Shaping a nanobody against a Streptomyces glycoside hydrolase

The target is a family 113 glycoside hydrolase from Streptomyces, or possibly one domain of it.

Target sequence: MDVIGIDAYWPLSEAPTRDTARLRRAWQPIRQELAAFARAQDRRVLFTEAGYVSQRGATTAPYSWTVSREPAPDEQAAAYRALLDSFTGRDWWAGVCWWMWDDWPDSGETPARLAYTPHGKPAEAVLREKWGAAQGTR

Starting nanobody: QVQLQESGGGLVQPGGSLRLSCAASGSIYSLTDMGWYRQAPGKQREPVAISFFGFFSKYAEPVKGRFTISRDNAQNKVYLQMNSLKPEDTAVYYCWLRSVVGGRESWGQGTQVTVSS

Here is the predicted structure of the unmutated complex.
């Protein structure tokens, strides 16, 4: 396996946003640095973890399980779309493994409607639209 | 292995300024998050400012507008400019680095900042 694994939880905005174009612009310099890194290593890059809670502000702190407690499934979906739009089809990008994809409804500490799982949320539709092009396989 | 070396701590009067510096050496990929944490006596270590790989920085609420993080990627250094210092800023300040590949964290030994009349 000739890939380098990276957990991709970098902030994309200073404030909550569901503006996919703004989020794609935030990805541009990150993508440029990762492309240069992949070339230098002569390896492909796999996002071994990435994800966004369905809470207002998820794009400002994607590594956080609790950002605002305000439901924002559309912000989550915009973040999923912006990532996939930015990386799908690049020959050095091996895909993404979404964090907590298999999460179960109401896991106890964070209700499913506020959690990373895209299941039953607009982000799931984004993933179905992008199926096959965005997923990394091991 | 990454080694972190801090400098710039000291004693300063309220309202004063200090600039902390941290140099990273050793086996570093170019992709790092760097930043500063602090620990006051009797308190948990807390993040102060983080310069994420690339382009965003995050600040703890008590320091927003007063502290500025910056980095020199060519020299693998990170800086914390601390202005308008308050007694509440008194703490040991630790340089912190996380390698984006593998997620490994490294910590400096800390530098004392004391804000007192």
């Amino acid at each position: 396996m000739d890939v380098i694994g990276i957990d991709a939880y970098w902030p994309l905005s200073e404030a909550p946003t569901r503006d996919t174009a703004r989020l794609r612009r935030a990805w541009q310099p990150i993508r440029q640095e990762l492309a240069a890194f992949a070339r230098a290593q002569d390896r492909r890059v796999l996002f071994t973890e990435a994800g966004y809670v369905s809470q207002r502000g998820a794009t400002t702190a994607p590594y956080s399980w609790t950002v605002s407690r305000e439901p924002a499934p559309d912000e989550q979906a915009a973040a999923y779309r912006a990532l996939l739009d930015s990386f799908t089809g690049r020959d050095w990008w091996a895909g993404v493994c979404w964090w907590m994809w298999d999460d179960w409804p109401d896991s106890g500490e964070t209700p499913a409607r506020l959690a990373y799982t895209p299941h039953g949320k607009p982000a799931e539709a984004v993933l179905r639209e992008k199926w096959g092009a965005a997923q990394g396989t091991r | 292995q990454v080694q972190l070396q801090e400098s710039g701590g000291g004693l300063v009067q309220p309202g004063g300024s200090l600039r902390l510096s941290c140099a990273a050496s050793g086996s570093i990929y170019s992709l790092t998050d760097m930043g500063w944490y602090r620990q006051a006596p009797g308190k948990q270590r807390e993040p102060v400012a983080i310069s994420f790989f690339g382009f965003f920085s995050k600040y703890a609420e008590p320091v927003k507008g007063r502290f500025t993080i910056s980095r020199d990627n060519a020299q693998n250094k990170v800086y914390l400019q601390m202005n308008s210092l308050k007694p509440e800023d008194t703490a040991v300040y630790y340089c912190w680095l996380r390698s984006v590949v593998g997620g490994r964290e490294s910590w400096g030994q800390g530098t004392q900042v004391t804000v007192s009349s």

The site on the target spans strand residues I4 to D7, loop residues W10 to E14 and Y63, and a helical face from P29 to Q41. Numbering is sequential along each chain and follows no antibody scheme.

All structures and outcomes here are computed rather than measured, and real binding may differ. Every mutation is in the binder, and each mutant is compared with the parent, the best design so far.

1. What does F53L/F56M do in CDR2? F53 rests on target W10, E33 and L34, while F56 covers target P11 to E14 and A26. Result: The predicted effect is positive, and this becomes the parent. L53 meets target W10 and I30, and M56 keeps target P11 to S13. Slimmer hydrophobic side chains may fit more easily, though neither mutation can be credited alone.

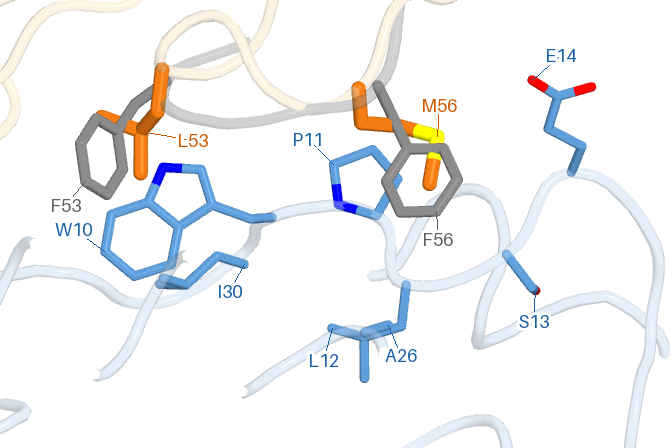
F53L/F56M near target W10, P11 to E14 and I30, with old side chains gray, new ones orange and target residues blue. Throughout, dashed lines are the polar contacts of just the one model drawn; some don't hold up in repeat predictions, and the text doesn't count them.

2. How does V100L fare in CDR3, where valine touches target I6 and W10? Result: It scores below the parent. Leucine keeps target W10 but loses I6, suggesting that shape matters more here than added hydrophobic surface.

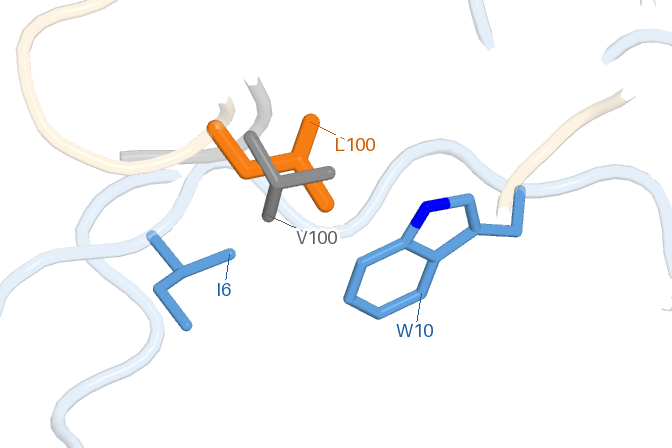
V100L beside target I6 and W10.

3. What about V100L/V101W, which also replaces the valine lying against target I4 and F37? Result: The calculation strongly disfavors it. No reliable binding pose emerges, perhaps because the enlarged CDR3 cannot settle against the target strand.

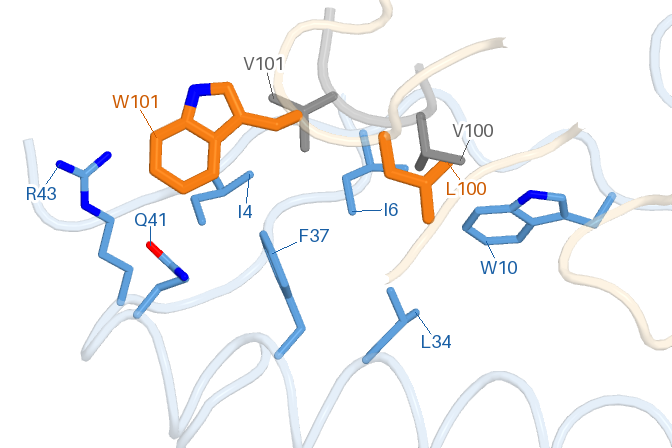
V100L/V101W with target I4, I6, W10 and F37.

4. What happens with L31F/F52Y/V101P, one mutation in each CDR? L31 touches target F37, F52 touches target W10, P11 and Y63, and V101 touches target I4 and F37. Result: The mutant scores far below the parent. Its placement is uncertain, so the effects of extra bulk, a new hydroxyl and a constrained backbone cannot be separated.

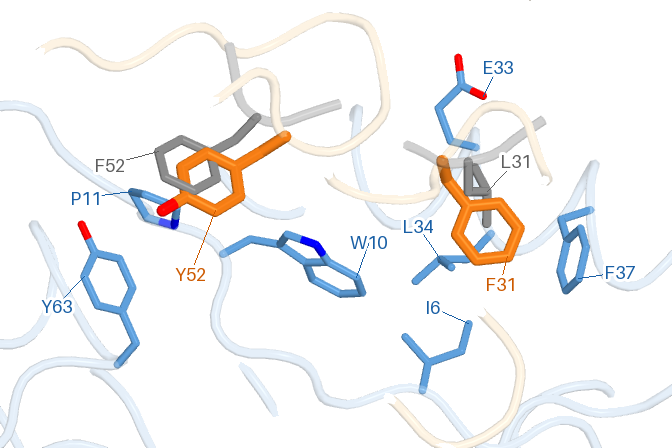
L31F and F52Y with target W10, P11, F37 and Y63.

5. Does S30F/R98I make a difference? S30 in CDR1 only grazes target F37, as R98 in CDR3 does target D7 and W10. Result: The predicted effect is negative. F30 lies against target F37, but I98 finds no lasting partner. Removing a positive charge near the target's acidic D7 may cost more than the new ring supplies.

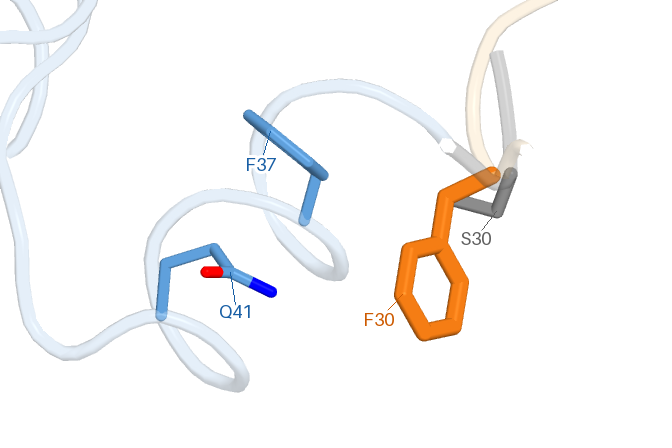
S30F beside target F37 and Q41.

6. What does T32S change at a CDR1 position with no consistent target contact? Result: It is predicted to be tolerated, scoring level with the parent, and is not kept. Serine also stays clear of the target, so the missing methyl group probably matters little.

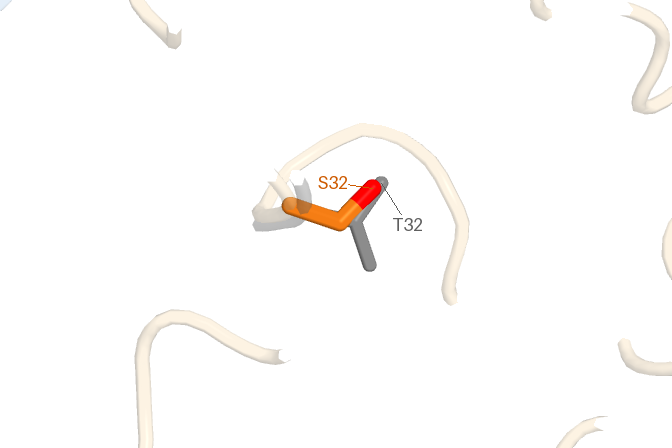
T32S, with no target residue close enough to draw.

7. How does V101W behave alone, replacing the valine against target I4 and F37? Result: It is predicted to be very damaging. No dependable pose is found, suggesting that the indole is too large for this spot. This mutation could be enough to explain mutant 3.

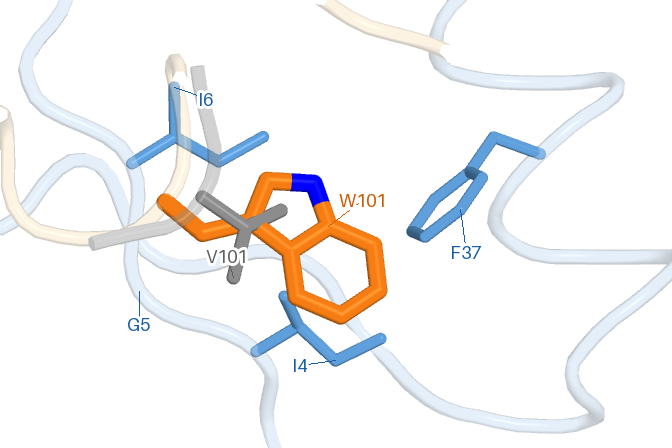
V101W with target I4, G5, I6 and F37.

8. What follows from K58S in CDR2? The lysine touches target P11 and hydrogen-bonds to the backbone of target T60. Result: The predicted effect is neutral, and the parent stays. S58 merely brushes target Y63, while binder M56 shifts toward target W10 and I30. The hydrogen bond appears dispensable, perhaps because water can replace it.

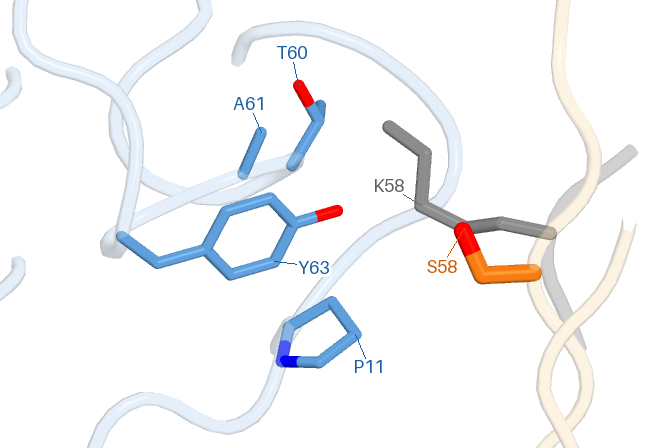
K58S near target P11, T60 and Y63.

9. How does L53W fare where leucine sits against target W10 and I30? Result: The calculation disfavors it. Tryptophan keeps both partners and adds target E33 and L34, so the contacts alone do not explain the loss. A large, rigid ring may fit awkwardly between the target's loop and helix.

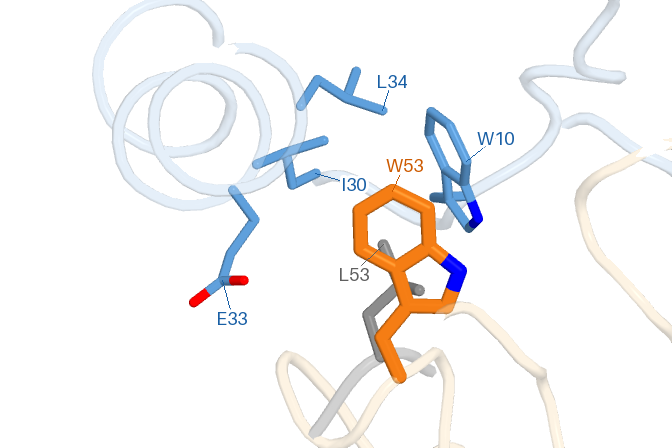
L53W among target W10, I30, E33 and L34.

10. Does D33S matter, given that this CDR1 aspartate only skims target W10? Result: The mutant scores below the parent. Serine makes similarly slight contact, but binder F52 loses target W10 and binder F55 loses target E33. The aspartate may help position CDR2.

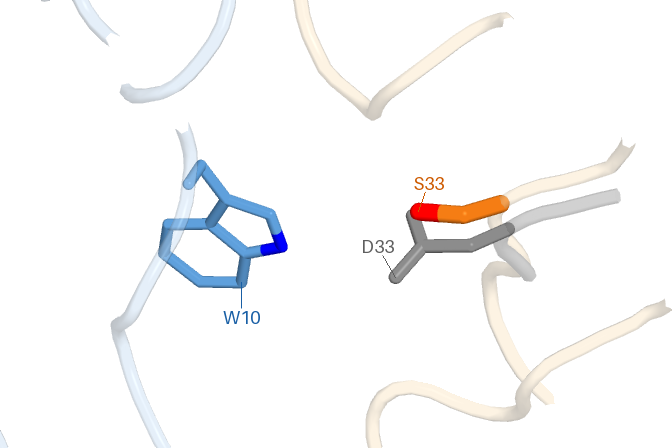
D33S beside target W10.

11. What does F52Q/G102Y do? F52 lies against target W10, P11 and Y63, and G102 in CDR3 just reaches target G5. Result: The predicted effect is strongly negative. The binder has no well-defined placement. Losing the aromatic face at 52, crowding the strand at 102, or both could be responsible.

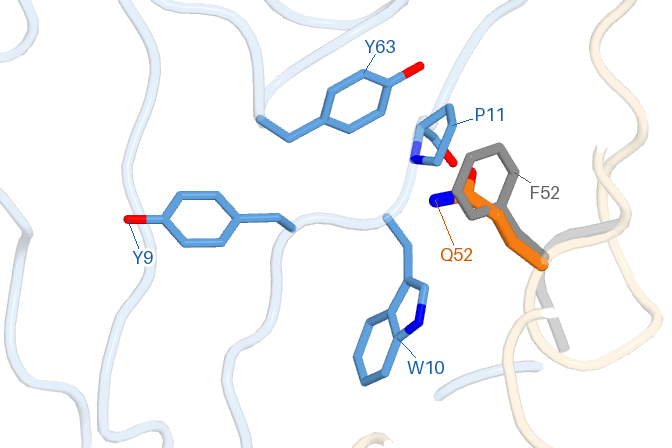
F52Q laid onto the parent's pose, with target Y9, W10, P11 and Y63.

12. And F52Y/M56R, which alters that same phenylalanine and the methionine along target P11 to S13? Result: It is strongly disfavored by the calculation. Again there is no trustworthy pose. Both mutations bring polar groups to packing contacts, where burial may be costly. F52Y also appears in mutant 4, but neither mutant isolates it.

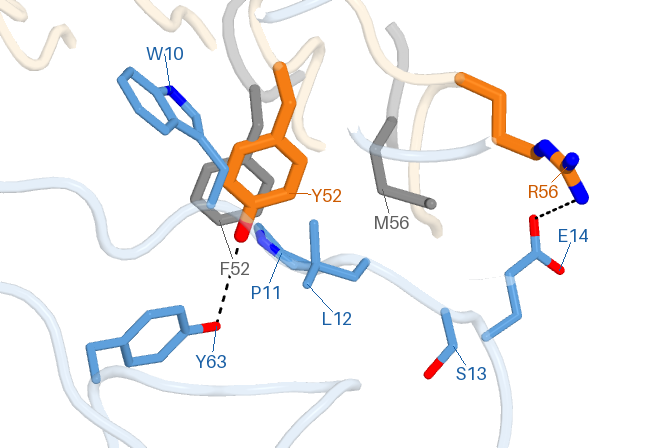
F52Y/M56R with target W10 to E14 and Y63.

13. What comes of L31I/K58S/V100P? L31 touches target F37, K58 engages target P11 and T60, and V100 touches target I6 and W10. Result: The combination is predicted to be advantageous and becomes the parent. I31 reaches target I6, L34 and F37, P100 forms a backbone-to-backbone hydrogen bond with target D7, and S58 has no stable contact. Since K58S alone is neutral, the gain probably comes from the other mutations. Isoleucine may fill the hydrophobic patch better, and proline may hold CDR3 against the strand.

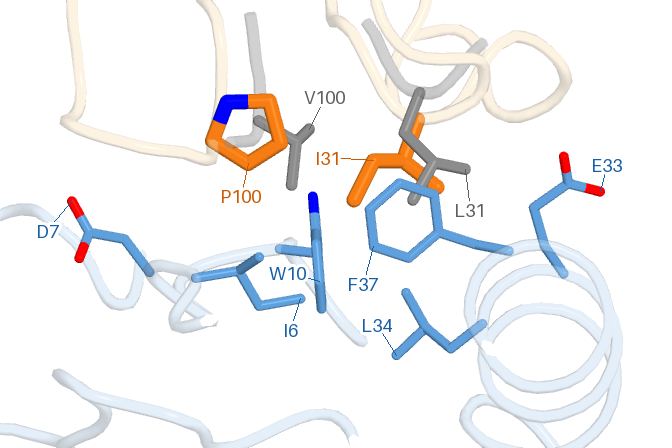
L31I and V100P with target I6, D7, W10, L34 and F37.

14. How does S30N/L53M/V101Y compare? S30 lightly touches target E33 and F37, L53 rests on target W10 and I30, and V101 meets target I4. Result: It scores below the new parent. N30 and Y101 hydrogen-bond to target E33 and Q41, respectively, and M53 adds target E33 and L34. However, binder R98 loses its salt bridge to target D7, and binder I31 loses target I6. The gains on the helix may not repay these losses on the strand.

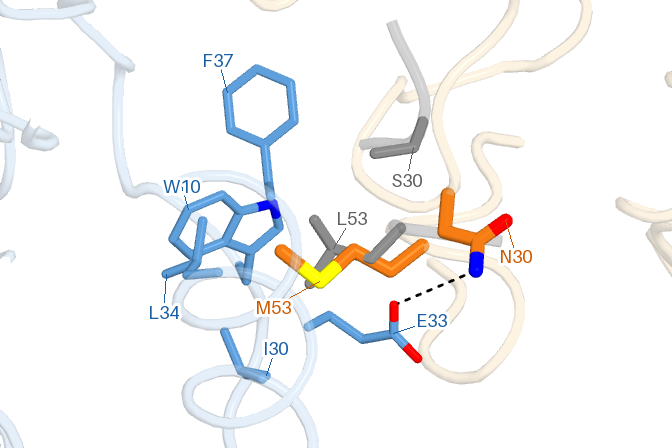
S30N and L53M with target W10, I30, E33, L34 and F37.

15. What does F55G do to CDR2, where the ring leans on target P29, I30 and E33? Result: It is favored by the calculation and becomes the parent. G55 makes no persistent contact, but binder D33 now hydrogen-bonds to target W10, binder F52 regains target Y63, and binder L53 reaches target E33. Glycine's small size and backbone freedom may let nearby residues seat better.

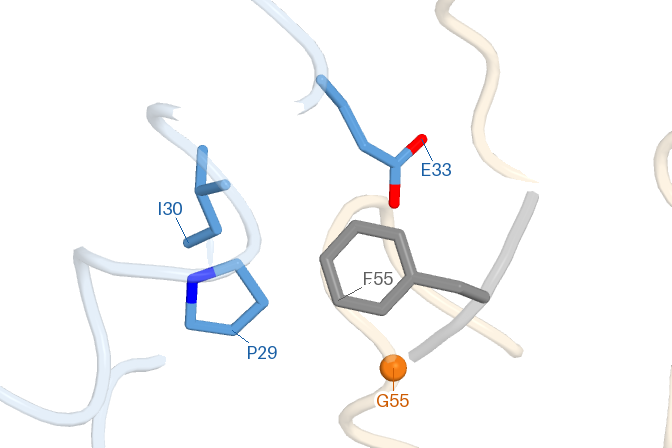
F55G beside target P29, I30 and E33.

16. How does V101W fare in this parent, where valine touches target I4 and I6? Result: It scores far lower. W101 keeps only target I4, and target D7 loses both its salt bridge to binder R98 and its backbone bond to binder P100. The bulky ring probably pushes CDR3 out of register.

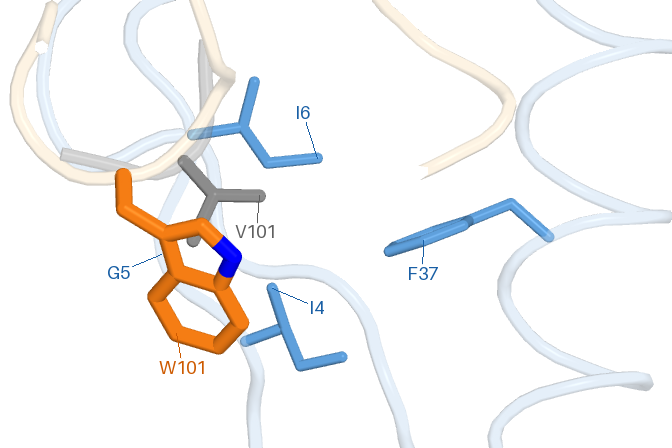
V101W near target I4, G5, I6 and F37.

17. What about P100L/V101W, which also replaces the proline that bonds to target D7 and touches target W10? Result: The pair is predicted to be highly damaging. W101 meets target I4, F37 and Q41, while L100 gives up the backbone bond and takes target I6, L34 and F37, exactly the partners binder I31 loses. CDR3 seems to displace CDR1 from that patch.

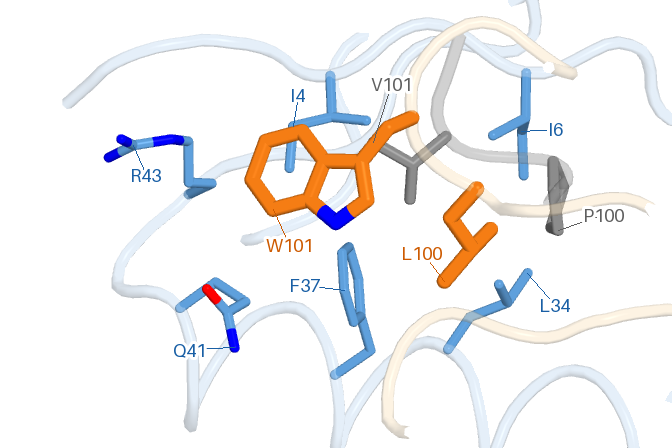
P100L/V101W with target I4, I6, L34, F37 and Q41, the old binder laid onto the new pose.

18. What is the effect of Y29F/F52W/G54Y? Y29 in CDR1 touches target F37 and Q41, F52 touches target W10, P11 and Y63, and G54 grazes target P29, I30 and E33. Result: The calculation disfavors it. F29 loses target Q41, W52 keeps the same partners, and Y54 contacts target W10, P11, P29 and I30, hydrogen-bonding to the P11 backbone. Binder L53 loses target L34, which hints at crowding in CDR2, but no single cause is clear.

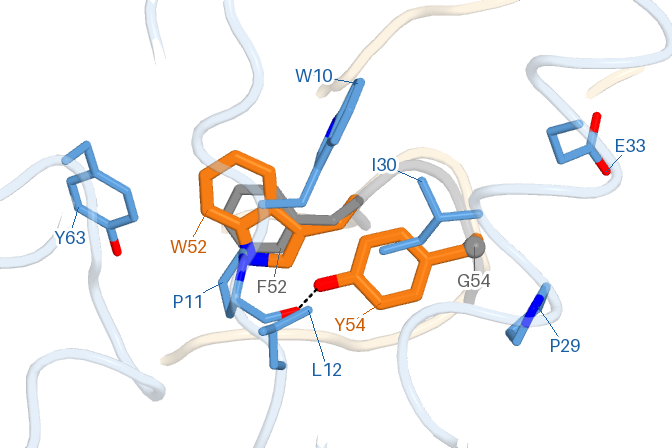
F52W and G54Y with target W10, P11, P29, I30 and Y63.

The best design is mutant 15, which carries L31I/F53L/F55G/F56M/K58S/V100P. It scores far above the starting nanobody, and its interface is predicted with confidence.

Final sequence: QVQLQESGGGLVQPGGSLRLSCAASGSIYSITDMGWYRQAPGKQREPVAISFLGGMSSYAEPVKGRFTISRDNAQNKVYLQMNSLKPEDTAVYYCWLRSPVGGRESWGQGTQVTVSS

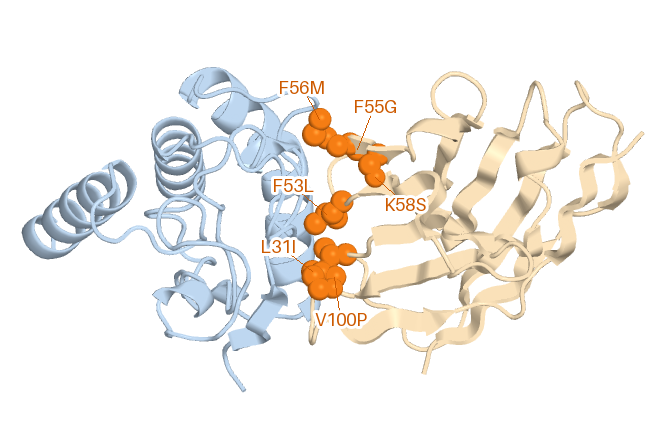
The final complex, with the target pale blue, the binder pale orange and side chains that differ from the start as orange spheres.

So what does this target want from a binder? The predictions favor medium-sized hydrophobic side chains: I31 on the target's I6, L34 and F37 patch, L53 between target W10 and the helix, and M56 along target P11 to E14. Two binder aromatics complete the packing, F52 against target W10, P11 and Y63, and Y29 against target F37 and Q41. Every replacement of F52 is disfavored, although always alongside other mutations.

Along the target strand, the predictions favor a compact CDR3, with P100 and R98 holding target D7 and V101 resting on target I4 and I6. Elsewhere in the binder, they prefer aspartate at 33, which hydrogen-bonds to target W10, and glycine at 55, while 32 and 58 tolerate serine. The main thing to avoid is extra bulk, above all tryptophan at 101, but also tryptophan at 53 or leucine at 100. On this surface, more contacts do not reliably mean better predicted binding.